# Mutating a helical minibinder against a bacterial DUF2237 protein

Target, a bacterial DUF2237 domain-containing protein: MEKEAAVNVMGGALAACSNDPKTGFFRDGHCNTCAEDHGSHTVCAIMTVEFLAYSKYVGNDLSTPLPAFFFPGLKAGDRWCLCATRFLQAAEEGCGPGVDLEATHRRALEVVPIKVLQAHAAPAST

Starting minibinder, 80 residues: QKQFDLDSLSDRLNIMLYGFDVLIEKGKLDEKEAKDVYESMVKLIKENEELIKDTNLGENYLKMAKESYEKVLELIKKRQ

The predicted pose of the binder on its target:
Amino acid sequence: MEKEAAVNVMGGALAACSNDPKTGFFRDGHCNTCAEDHGSHTVCAIMTVEFLAYSKYVGNDLSTPLPAFFFPGLKAGDRWCLCATRFLQAAEEGCGPGVDLEATHRRALEVVPIKVLQAHAAPAST
Amino acid sequence: QKQFDLDSLSDRLNIMLYGFDVLIEKGKLDEKEAKDVYESMVKLIKENEELIKDTNLGENYLKMAKESYEKVLELIKKRQ
């Protein structure tokens, strides 16, 4: 599988999303993608309590621990390369998580309008 | 609905693959646990055969699971 160019939604170099938890379709800490990434794991989402509850309710449970796979469950503040359609689903219901635009791959724009991503952009680090 | 089901399946499989990464990174090189993760992934892919039949999702995740499993086994042999 060949990675698409590592370019974020702003045209810059794709920033790291998270190494703890380690995330990404390629498990490389970045929201890299390829043609074979059918889930489009391109949105670097910043988890909120509201999104995690919504995601569990609609069948994309990211918060329940999976001890057999050493997955503790995501919690608020964790970053995750979220499937672009799952981000859009949550955003349309008012439950969208935060977004790190620098770490969000430009291929996310095939699914999510830039204005929707920008509306969820995390404020600059304080 | 089919895209959402594919999304949920791919997220679950990615989480299972992270199980291998934890085994490798934290030095928990247990052959039984690695086999259990691998077999869980194979089972999940087979259970969703109809959902994924028109995609290469199953082939890609099976390849990644096999590569990860073989890496754990290789590292165990090196420690012995």

The site consisted mostly of target loops, with the binder's first helix lying across them. That helix began at target T85 and R86, passed the polar H41 and N60, and reached an aromatic patch formed by F69, F70, F71 and W80, with target R27 alongside. The binder's second helix also touched target F69, while its third met target H38, F25 and M1.

All structures and binding outcomes here were computed, not measured.

## 1. I15F+G19I

In the first helix, binder I15 rested against target F71 and W80, and G19 only grazed target F69 and F70. Predicted affinity fell. Neither new side chain could be placed reliably, so the contacts offered no explanation. Crowding at the aromatic patch was plausible, since both mutations added bulk.

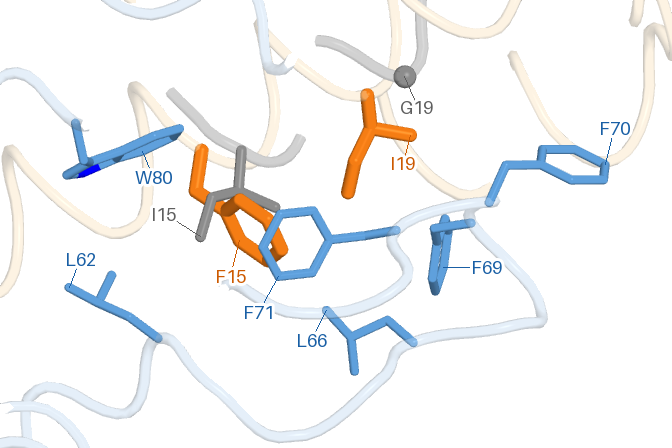
I15F+G19I near target F69, F70, F71 and W80, with old side chains gray, new ones orange and target residues blue. Dashes in these pictures mark polar contacts in a single prediction; the discussion ignores those that don't recur across predictions.

## 2. F4K

Binder F4, at the start of the first helix, lay against target T85, R86 and Q89, its backbone hydrogen-bonded to R86. The candidate scored level with the starting design, which remained the current lead. Lysine kept the backbone bond and still touched T85 and Q89, although binder D7 lost its contacts with T85 and R86. The aromatic ring appeared dispensable.

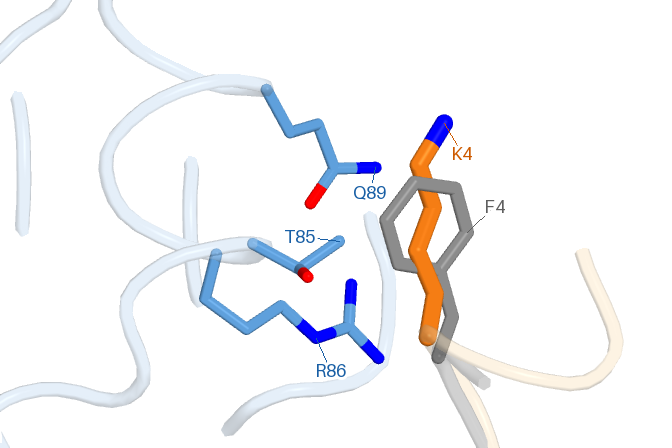
F4K beside target T85, R86 and Q89.

## 3. S8Y+L23M

Binder S8 hydrogen-bonded to target R86 and the G59 backbone, while L23, near the far end of the first helix, touched target F70. Predicted affinity hardly moved. Tyrosine gave up the serine's bonds, methionine stayed on F70, and binder K28 and I15 gained contacts with target F70 and F69, respectively. Gains and losses may have cancelled.

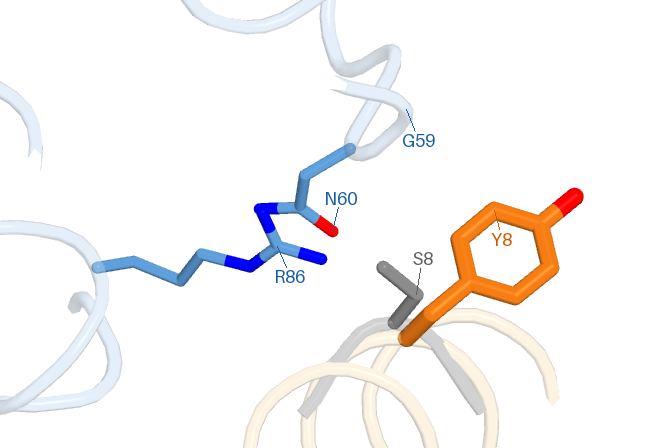
S8Y with target G59, N60 and R86.

## 4. D11Q

Midway along the first helix, binder D11 formed hydrogen bonds with target H41 and N60. The modelled interface was about as good with glutamine. It kept the N60 bond and exchanged the H41 bond for contact with target L62, suggesting that a negative charge was not required here.

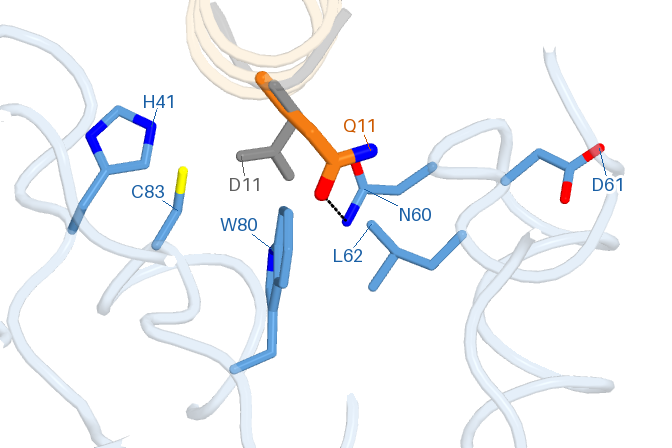
D11Q among target H41, N60, L62 and W80.

## 5. E33V+S40I

Both mutations lay in the second helix, where binder E33 brushed target F70 and S40 sat against target F69. There was no appreciable change in predicted affinity. Valine made no lasting target contact, and isoleucine took over the contact with F69. Extra hydrophobic surface at this edge seemed to offer little.

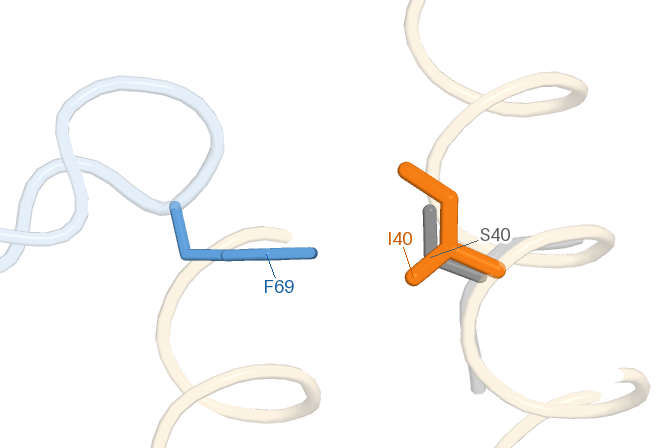
S40I next to target F69.

## 6. D11N+V22D

This candidate replaced binder D11, the hydrogen-bond partner of target H41 and N60, and V22, which leaned on target F70. It scored below the current lead. Asparagine bonded to target W80 instead, and aspartate remained against F70. Putting a carboxylate against a nonpolar ring may have cost favorable interactions with water, but the altered bonding at position 11 could also have been responsible.

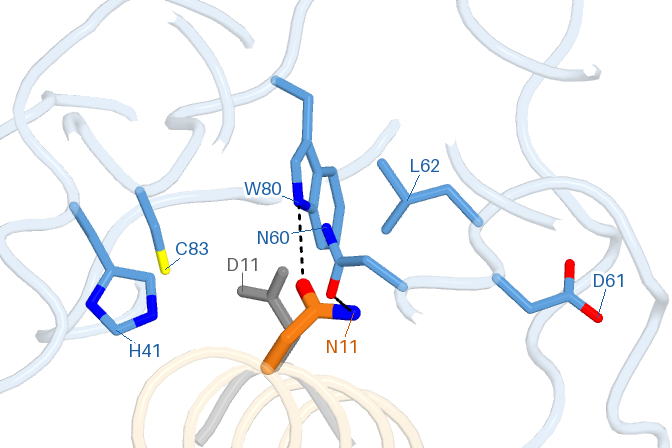
D11N with target H41, N60 and W80.

## 7. R12Q

Binder R12 reached from the first helix to target L66. Predicted affinity held steady. Glutamine had no persistent partner on the target, so the arginine's contact was probably of little value. The starting design was still the current lead.

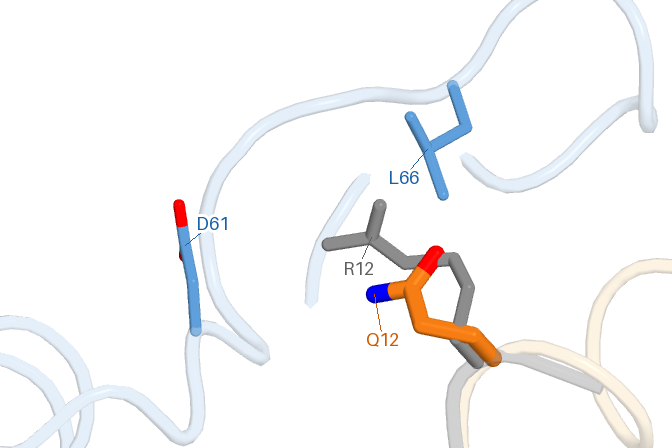
R12Q near target D61 and L66.

## 8. L17F

In the first helix, binder L17 lay against target R27. The phenylalanine candidate scored about the same as the current lead. The ring maintained that contact and the backbone of binder N14 gained a bond to R27, while binder D11 lost its bond to target H41. Either an aliphatic or an aromatic group apparently suited the arginine.

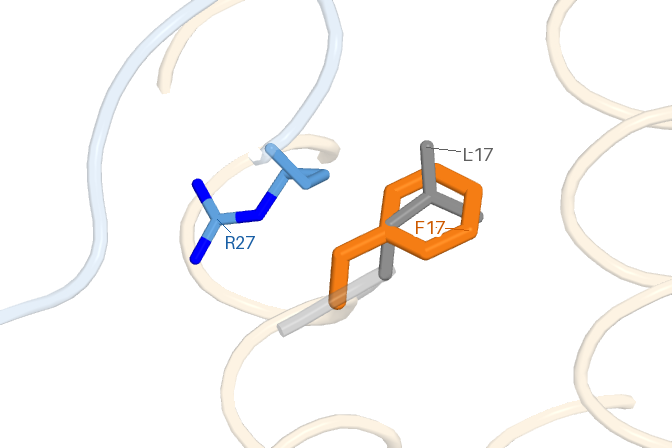
L17F beside target R27.

## 9. Y18F+N56F

Binder Y18 touched target K22, R27 and W80 and hydrogen-bonded to the G24 backbone. In the third helix, binder N56 bonded to target H38. The mutations left predicted affinity essentially unchanged. F18 retained only the K22 contact, and F56 found no stable partner. Neither original hydrogen bond looked essential in this background.

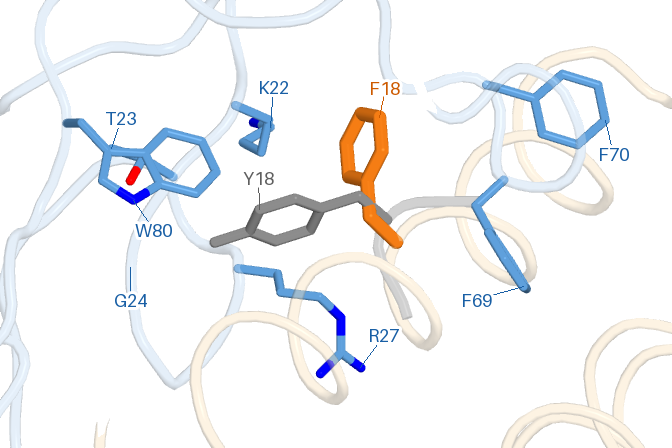
Y18F with target K22, G24, R27 and W80.

## 10. D11T+N60T

Binder D11 bonded to target H41 and N60, while the binder's own N60, in the third helix, touched target M1 and E36. Predicted affinity rose, and this candidate became the current lead.

T11 kept the bond to target N60, T60 stayed against target M1, and binder N14 gained a bond to the target G24 backbone. Threonine offers a hydroxyl and a methyl group, which may have suited a polar spot bordered by target L62 and W80. Because the mutations arrived together, neither could be credited alone.

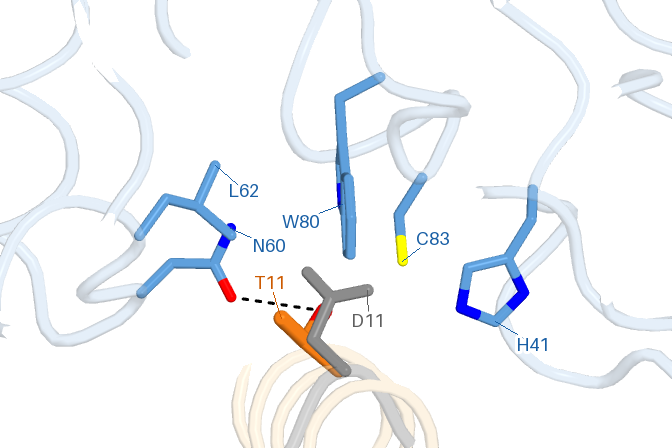
D11T among target H41, N60, L62 and W80.

## 11. M16L

Binder M16, in the first helix, rested on target F69. With leucine, the modelled interface deteriorated, and the mutation was dropped. Leucine still touched F69, so no lost contact explained the result. The longer, unbranched methionine may have fitted the ring more closely.

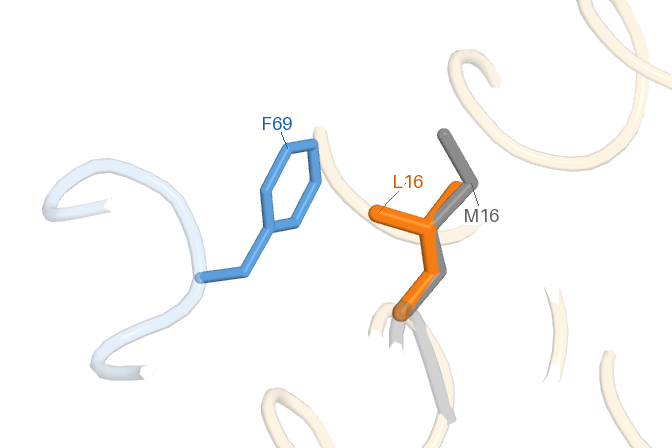
M16L against target F69.

## 12. L23M

The mutation of binder L23, which contacted target F70, now came on its own. The candidate scored above the current lead and replaced it, carrying D11T+L23M+N60T.

Methionine remained on F70, perhaps fitting better through its flexibility and polarizable sulfur. Elsewhere, binder N14 switched its bond from target G24 to H41, binder T55 regained target H38, and binder I15 lost target W80. In candidate 3, S8Y or the different background could have masked the benefit.

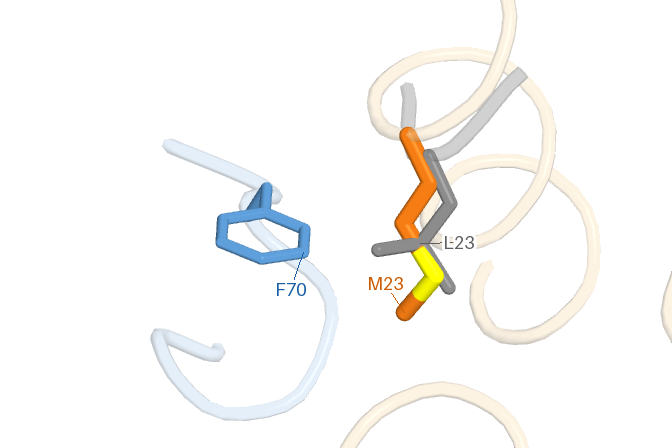
L23M against target F70.

## 13. T11N

Binder T11 both touched target N60 and hydrogen-bonded to it. Predicted affinity decreased, so threonine stayed. Asparagine preserved the contact but not the bond. That loss was a plausible cause: aspartate, glutamine and threonine had all bonded to target N60, whereas both asparagine candidates lacked the bond and scored lower.

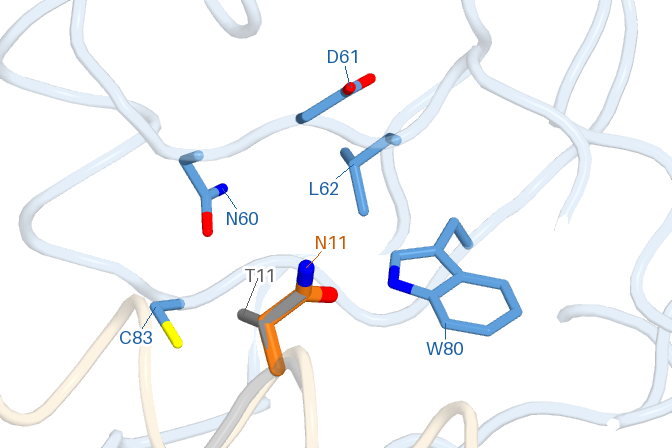
T11N with target N60, L62 and W80.

## 14. L57M

Near the start of the third helix, binder L57 sat against target H38. The modelled interface improved, and L57M joined the current lead. Methionine kept the H38 contact, binder S10 gained a hydrogen bond to target H41, and binder T60 lost contact with target F25. A more flexible side chain may have let the helices settle better around these histidines.

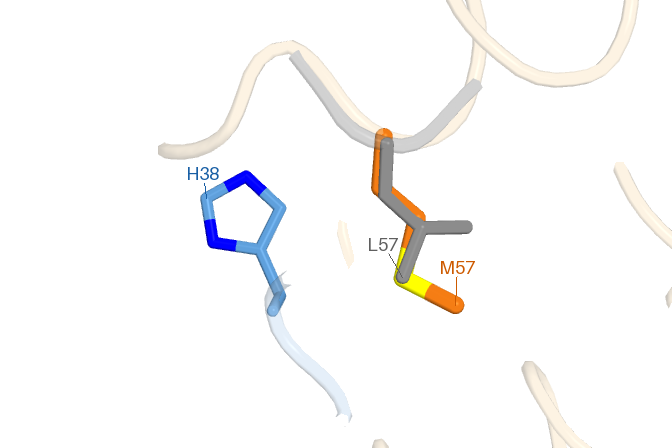
L57M beside target H38.

## 15. N14V

Binder N14, in the first helix, hydrogen-bonded to target H41. Predicted affinity stayed about the same, and the mutation was not kept. Valine only skimmed target G24, R27 and H41. Binder T11 also lost its hold on target N60, while binder I15 gained target L66 and F69. The added nonpolar contact may have compensated, implying that even the N60 bond was replaceable.

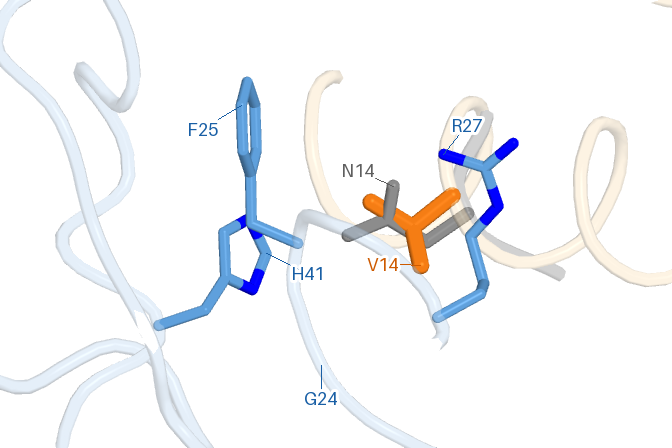
N14V near target G24, F25, R27 and H41.

## 16. L17K

Binder L17 still lay against target R27. With lysine there, predicted affinity fell sharply, and leucine was retained. Lysine kept the R27 contact and even added a hydrogen bond to the target F25 backbone. Repulsion between the positive charges probably outweighed that bond, consistent with the uncharged phenylalanine having been tolerated.

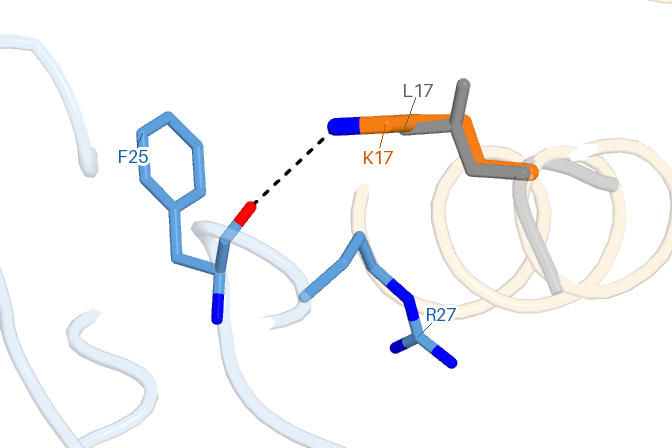
L17K with target F25 and R27.

## The final design and what the target wants

Best design overall: QKQFDLDSLSTRLNIMLYGFDVMIEKGKLDEKEAKDVYESMVKLIKENEELIKDTNMGETYLKMAKESYEKVLELIKKRQ

It carried D11T+L23M+L57M+N60T and scored far above the starting design, with a confidently predicted interface.

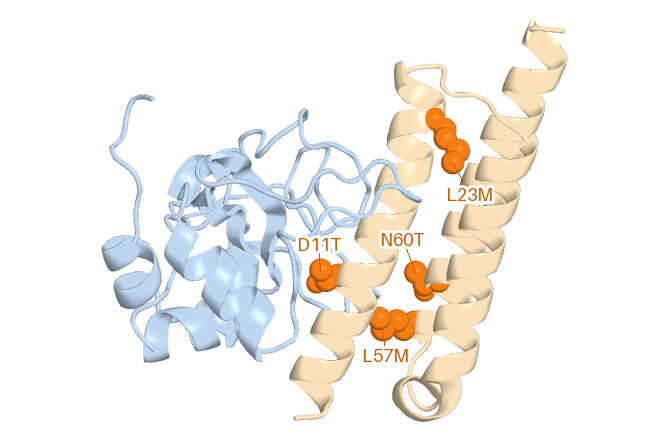
The final complex, with the target pale blue, the binder pale orange and the mutated side chains as orange spheres.

The predictions favored a first helix that was largely polar where it first met the target and nonpolar farther along. Binder D7 and S8 hydrogen-bonded around target T85 and R86, S10 and N14 to target H41, and T11 to target N60. Beyond them, binder I15, M16, Y18, V22 and M23 covered the aromatic patch, and G19 made a backbone bond to target F69. Target R27 was met by the nonpolar binder L17 and a salt bridge from D21, while the third helix held target H38 through N56 and M57.

Methionine was favored over leucine at binder positions 16, 23 and 57, each facing a target ring. The clearest thing to avoid was a positive charge at position 17. The predictions also disfavored asparagine at 11 and, less certainly because they came in double mutations, added bulk at 15 and 19 and an acid at 22.